# Reshaping a minibinder against an ArsR-type domain

The target was an HTH arsR-type domain-containing protein from Candidatus Staskawiczbacteria, and the sequence used may be just one domain of it.

Target sequence: MEDKDLIKILKAVANENRFIILKCLCKSKELSVGDLAEMTKSPFRSVSSDISVLRKANLVQTRNHCSNRLYSINNSSFLKGLFQYFLE

Starting design: SISERKRKAFKKFILPLAREILERMAKRKKDKKDKEEVKEDIKDLVEILKQIVKLAPPEFGPEDVKEIIDALDELKDKFLQ

Structure prediction before any mutation:
């Protein structure tokens, strides 16, 4: 993994709102933007923007289910290691 | 007890990660004509890592957070010369 790619991932994680979103996704496996907005008590548009940043950093992945777009943690070894200490 | 084990484990994750990345950047500085760009990257990385540490779980007290922050600053100074 190149240094600039790693810095991009770390920048995406180093935000309170995005970190809270990632914690929610670790607890619930798959959630929609609506679910996340309700759980974080944040506007839908703010959550959608934060999710876009996380997707571009490859920290979350998406799946369509019955007309709903669901998001989940991208299960890489680095991300799993980092969140193990923050979520246990 | 559990908090102490988590604190030690987190240091074993975050500090070796920081050292590994900084060593790669230091190698690039040796081989690069623009040392100022590499120095800026080192400063940026350390600030990002500090931000992540400040998101630490509540069971980490302010003393634990400060200890890791200070260690990150020491690594920064070492690699900036």
């Amino acid at each position: 993994m190149e240094d600039k790619d790693l810095i991009k991932i770390l920048k995406a994680v180093a935000n309170e709102n995005r970190f809270i979103i990632l914690k929610c996704l670790c607890k619930s496996k798959e959630l929609s933007v609506g679910d996340l907005a309700e759980m974080t008590k944040s506007p839908f548009r703010s959550v959608s923007s934060d999710i876009s940043v996380l997707r571009k950093a490859n920290l979350v992945q998406t799946r369509n289910h019955c007309s709903n777009r669901l998001y989940s943690i991208n299960n890489s070894s680095f991300l799993k290691g980092l969140f193990q200490y923050f979520l246990e | 007890s559990i908090s102490e084990r988590k604190r030690k484990a987190f240091k074993k994750f975050i500090l070796p990660l920081a050292r590994e990345i900084l060593e790669r950047m230091a190698k690039r500085k040796k081989d690069k004509k623009d040392k100022e760009e590499v120095k800026e990257d080192i400063k940026d990385l350390v600030e990002i890592l500090k931000q992540i540490v400040k998101l630490a779980p509540p069971e980490f007290g302010p003393e634990d957070v400060k200890e890791i922050i200070d260690a990150l600053d020491e690594l920064k100074d070492k690699f900036l010369q």

All structures and binding effects here were computed rather than measured, and could be mistaken.

The 81-residue binder rested two helices and a loop on the target. On helix 1, A9, F10, F13 and L17 covered the target's F78, G81, L82, Y85 and F86, while I21 met target L6. Binder R24 and R28 formed salt bridges with target D3. On helix 2, I48, L49 and I52 surrounded target L10, and L55 reached target E16 and F19.

Each variant was compared with the parent, the best design up to that point. Substitutions always refer to the binder.

## 1. I21→N

The model suggested that I21→N raised affinity for the target. Both side chains packed against target L6 from helix 1, and binder F10 gained a contact with target L82. Asparagine may suit a partly exposed site, though the contacts did not establish why it helped. This variant became the parent.

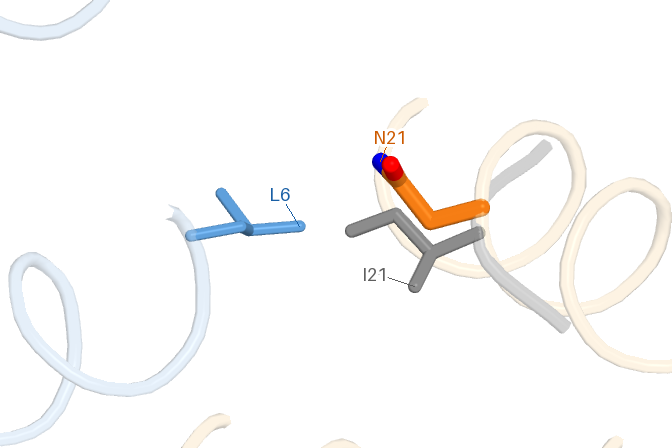
I21→N beside target L6, with the old side chain gray, the new one orange and target residues blue. The close-ups each come from a single predicted structure, whose polar contacts are dashed; a bond that most other predictions lack is treated as absent in the text.

## 2. N21→D + L55→V

On this prediction, N21→D + L55→V would make binding much weaker. No reliable bound arrangement emerged. Aspartate brought a charge to the position facing target L6, while valine shortened a helix 2 side chain that had covered target A14, N15, E16 and F19. Either could have been responsible, and the parent was kept.

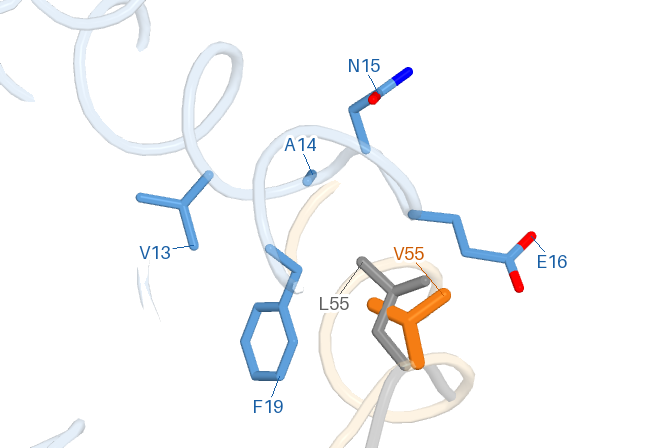
L55→V, laid onto the parent's pose, with target V13, A14, N15, E16 and F19.

## 3. F10→L

The binder bearing F10→L was expected to hold the target less well than the parent. The helix 1 phenylalanine had packed on target L82, whereas leucine only grazed target F86. Binder K6 also lost its contact with target Y85 and its salt bridge to target E88. Leucine was probably too small to fill this hydrophobic site, and was dropped.

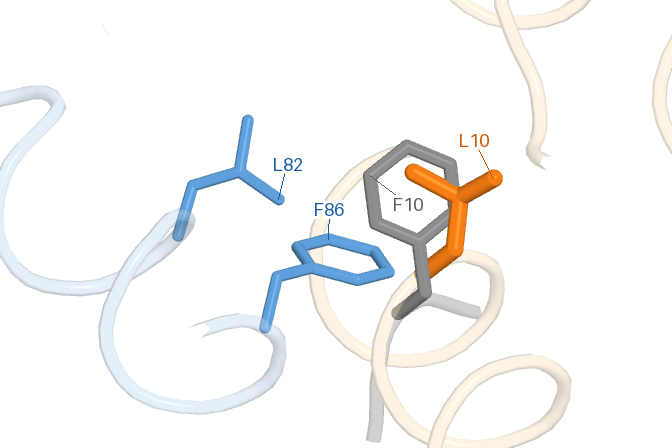
F10→L with target L82 and F86.

## 4. D41→N + E59→L

For D41→N + E59→L, the predicted outcome was a large loss of affinity. On helix 2, D41 had touched target I7 and lain near the similarly charged target D3; in the loop, E59 had brushed target F86. Removing a repulsive charge and adding a hydrophobic group might sound helpful, yet the model could no longer place the binder with confidence. Neither substitution was retained.

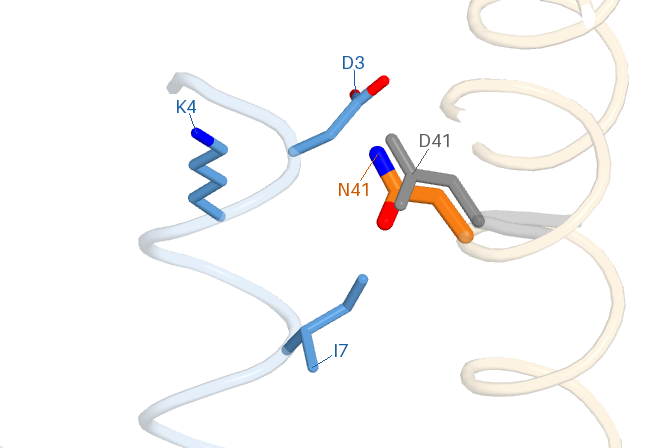
D41→N with target D3, K4 and I7.

## 5. L55→N

L55→N was likely a major setback for binding, and left no dependable model of the complex. Leucine had lain across target A14, N15, E16 and F19, and the shorter, polar asparagine presumably could not replace that packing. Together with the earlier valine variant, this suggested that leucine's reach and shape mattered. L55 stayed.

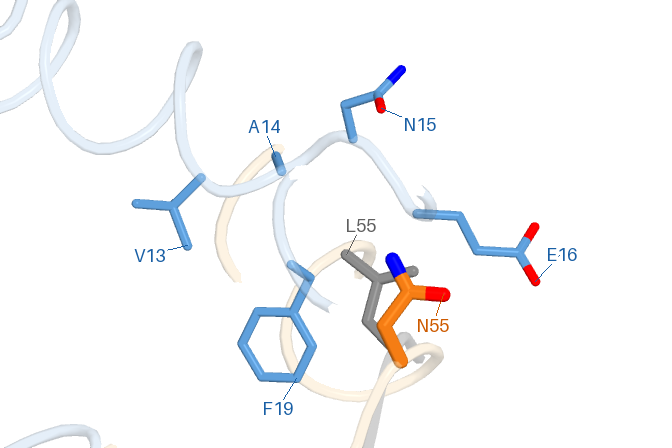
L55→N with target V13, A14, N15, E16 and F19.

## 6. E59→L

The model suggested that E59→L alone left affinity far lower than before, again without a credible pose. This substitution was therefore enough to account for the result of variant 4, leaving the effect of D41→N unknown. The glutamate's faint contact with target F86 did not explain such a loss. The parent stood.

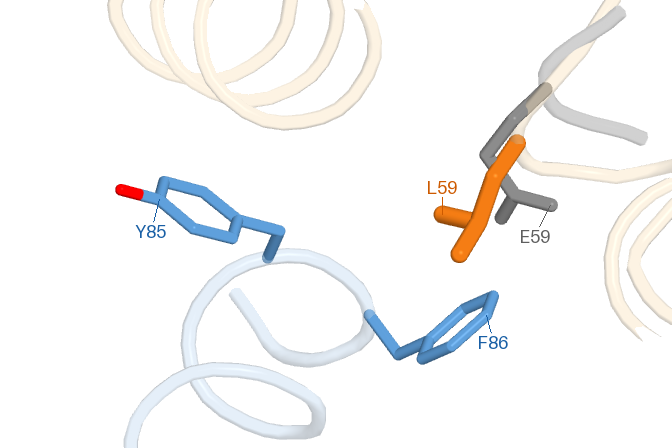
E59→L with target Y85 and F86.

## 7. K12→R + I48→A

On this prediction, K12→R + I48→A would strengthen binding. Neither lysine nor arginine at position 12 touched the target consistently. On helix 2, alanine gave up isoleucine's contact with target I7 but kept target L10 and K11. Binder D44 gained a salt bridge to target K11, and binder F10 moved from target L82 to F86.

A smaller residue at 48 may have let the helix settle closer, though neither substitution was tested alone. Both were carried forward.

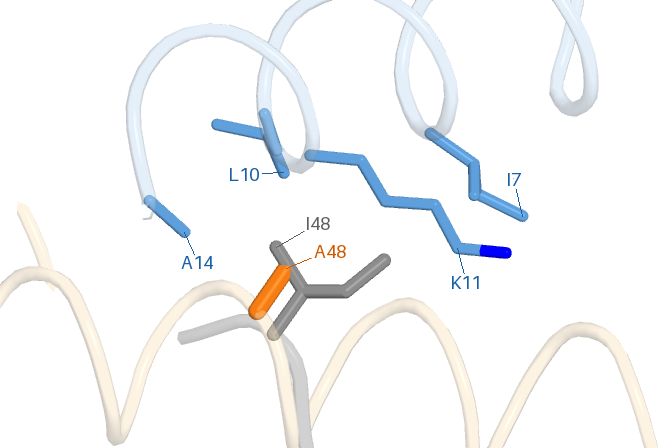
I48→A with target I7, L10, K11 and A14.

## 8. E37→S

With E37→S, the binder was predicted to stick about as well as the parent. The helix 2 glutamate had formed a salt bridge with target K4, which serine hardly reached. That ion pair apparently contributed little, as is common where water competes for charged groups. The parent kept E37.

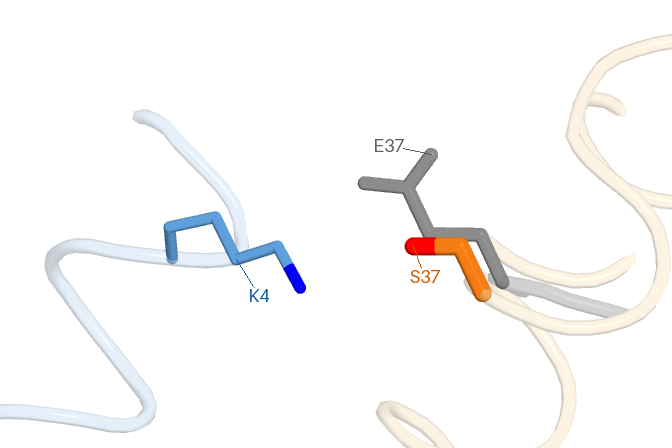
E37→S with target K4.

## 9. A9→G + L17→F

For A9→G + L17→F, the computed result was a gain of affinity. On helix 1, glycine gave up most of alanine's contact with target Y85. Leucine at 17 had packed only on target F78, but phenylalanine spanned target L6, L10 and F78. Binder I52 also gained target L82, and binder K6 traded packing on target E88 for a hydrogen bond to the backbone of target L87.

The ring plausibly filled space between two target helices, although its share of the gain was not isolated. This pair entered the parent.

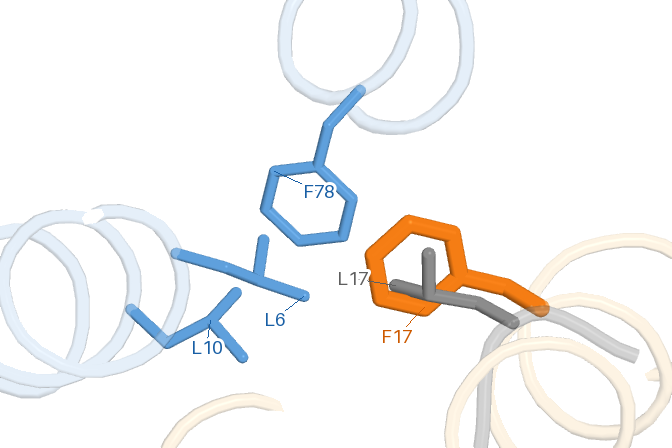
L17→F with target L6, L10 and F78.

## 10. L49→K

L49→K was likely very damaging to binding, and the model found no convincing way to dock the variant. L49 had packed from helix 2 against target L10, in the middle of the hydrophobic surface. Burying a lysine there would probably strip water from its charge without supplying a partner. The leucine was retained.

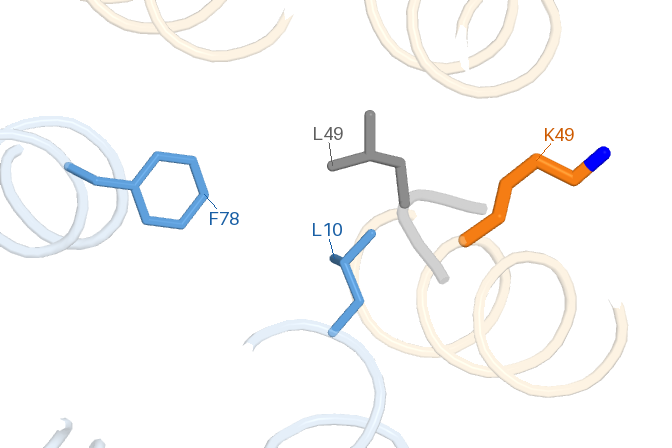
L49→K with target L10 and F78.

## 11. A56→H

The model suggested that A56→H left affinity roughly where it was. Like alanine, histidine at this loop position only skimmed target F86. Binder P57 gained a contact with target Y85, while binder K6 lost its hydrogen bond to target L87. The extra bulk seemed to be tolerated without adding useful packing, and the parent was unchanged.

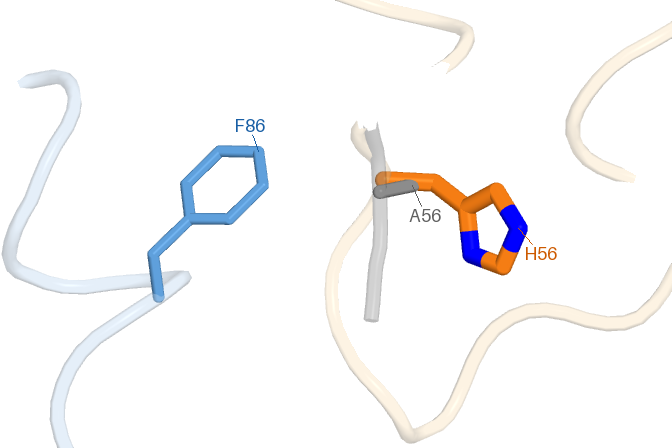
A56→H with target F86.

## 12. F10→L + A56→F

On this prediction, F10→L + A56→F would make little difference to binding. F10 had packed on target L82, Y85 and F86, while leucine kept only a slight touch on L82. Meanwhile, the new loop phenylalanine reached target F19, L82 and F86. Since F10→L alone had hurt an earlier parent, one ring may have compensated for losing the other. The pair was not adopted.

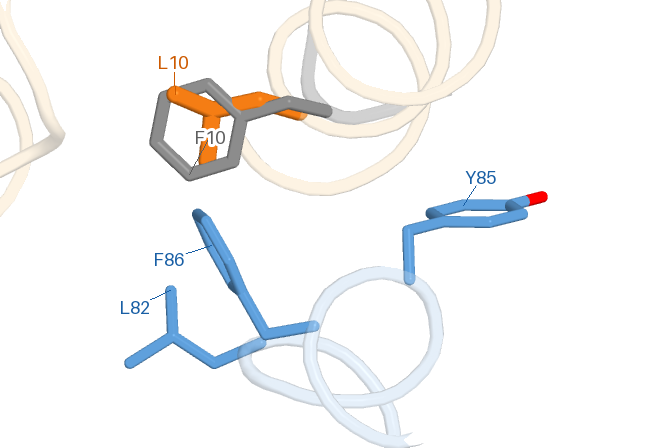
F10→L with target L82, Y85 and F86.

## 13. M25→I

The binder bearing M25→I was expected to grip the target better than the parent. On helix 1, methionine had touched target D3 and I7, whereas isoleucine touched only D3. Elsewhere, binder I14 gained target F78, and binder D41 no longer sat near the like charge of target D3, though binder F13 lost target L82 and binder D44 lost target I7. A small shift in seating may explain the gain. This variant became the parent.

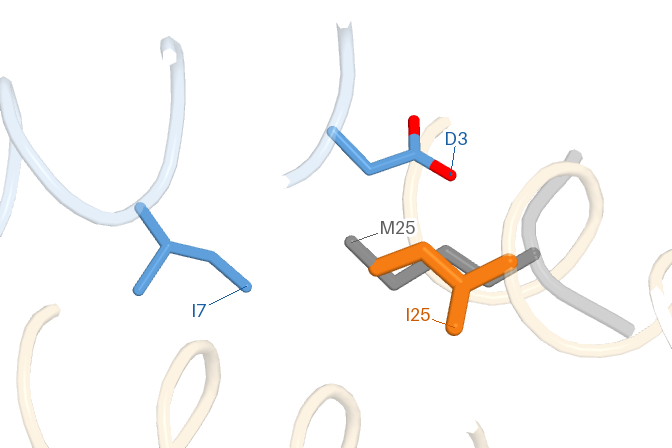
M25→I with target D3 and I7.

## 14. E37→Y + P57→I

For E37→Y + P57→I, the model forecast a loss of affinity. Tyrosine gave up the salt bridge to target K4, and isoleucine lost the loop proline's packing on target F86. Neither made a lasting contact, and binder I14 and L49 both lost target F78. Because serine had been tolerated at 37, losing the rigid proline was a plausible cause, but tyrosine's bulk could not be excluded. Both were discarded.

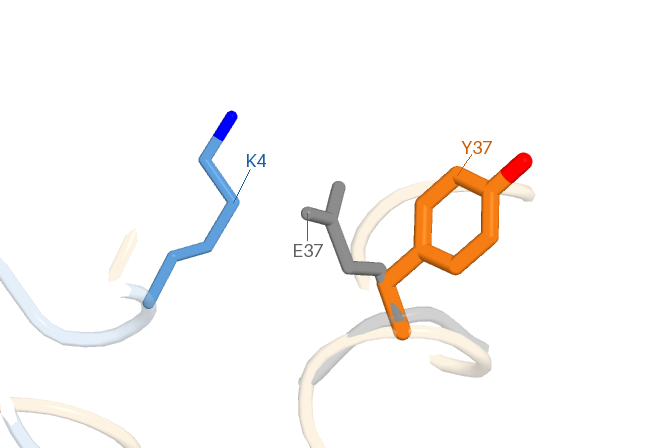
E37→Y with target K4.

## 15. R28→F

R28→F was likely a setback for affinity. The helix 1 arginine had formed a salt bridge with target D3, which phenylalanine scarcely touched. Binder I14 and L49 again lost target F78. An uncharged ring was presumably a poor match for this acidic spot, and R28 remained.

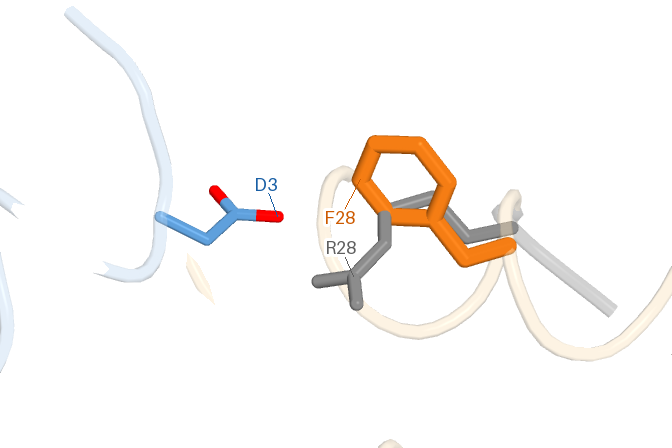
R28→F with target D3.

## 16. R24→K + E37→D

The model suggested that R24→K + E37→D left affinity essentially unchanged. Both substitutions preserved charge. Aspartate kept the salt bridge to target K4, but lysine lost arginine's bridge to target D3. Binder R28 may have been a sufficient partner for that aspartate. The parent was kept.

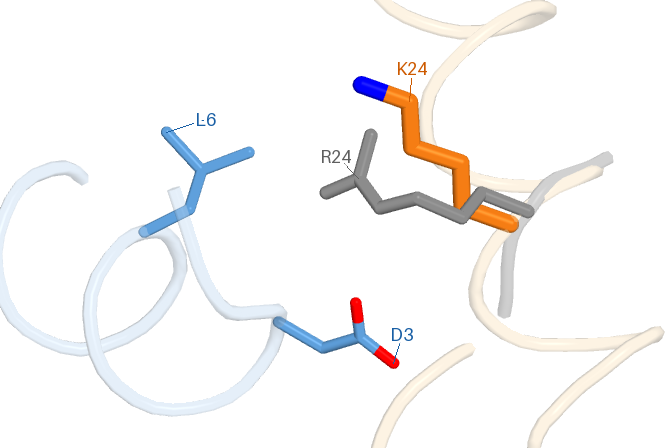
R24→K with target D3 and L6.

## 17. F10→L + F17→M

On this prediction, F10→L + F17→M would weaken binding. Leucine kept target Y85 and F86 but lost L82, while methionine kept target F78 but lost L6 and L10. Binder I14, L49 and I52 all lost target F78 as well. Removing both rings probably left the hydrophobic center underfilled, though the cost could not be divided between them. Neither was carried forward.

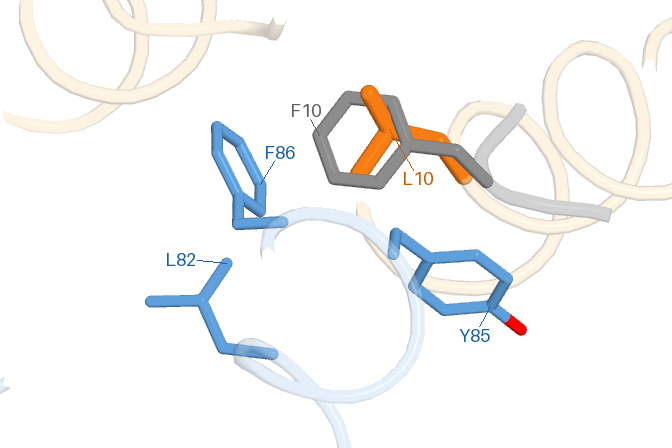
F10→L with target L82, Y85 and F86.

## The resulting design

The best design was variant 13, carrying A9→G + K12→R + L17→F + I21→N + M25→I + I48→A. It was predicted to bind far better than the starting design, with a confidently modelled interface.

Final sequence: SISERKRKGFKRFILPFARENLERIAKRKKDKKDKEEVKEDIKDLVEALKQIVKLAPPEFGPEDVKEIIDALDELKDKFLQ

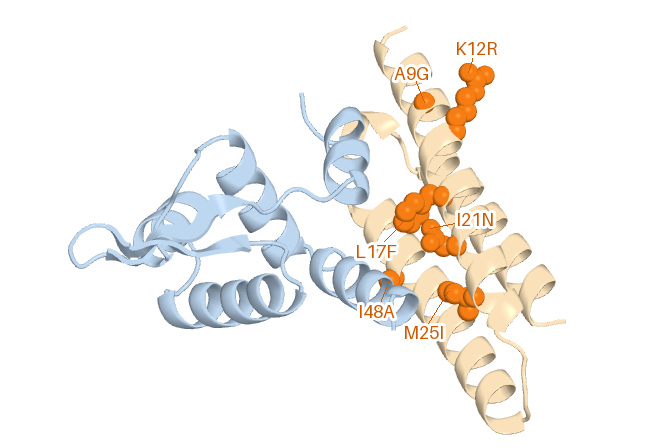
The whole final complex, with the target pale blue, the binder pale orange and side chains that differ from the start as orange spheres.

## What this target wants from a binder

The predictions favored a well-filled hydrophobic center over the target's L6, L10, F78, L82, Y85 and F86. Binder F10, F13 and F17 supplied aromatic rings, while I14, L45, L49 and I52 supplied aliphatic packing. Binder L55 extended the interface to target F19, and P57 and F60 covered target F86. Larger was not always better: the favored design had alanine at 48, asparagine at 21 and isoleucine in place of methionine at 25.

Around that center, the model favored arginine at binder position 28 facing target D3, and the best design paired binder D44 with target K11. The salt bridges from binder positions 24 and 37 appeared more dispensable.

The predictions argued against a charge at binder position 49, a short polar residue at 55, leucine at 59, an aromatic ring at 28, and shrinking F10 without replacing its packing.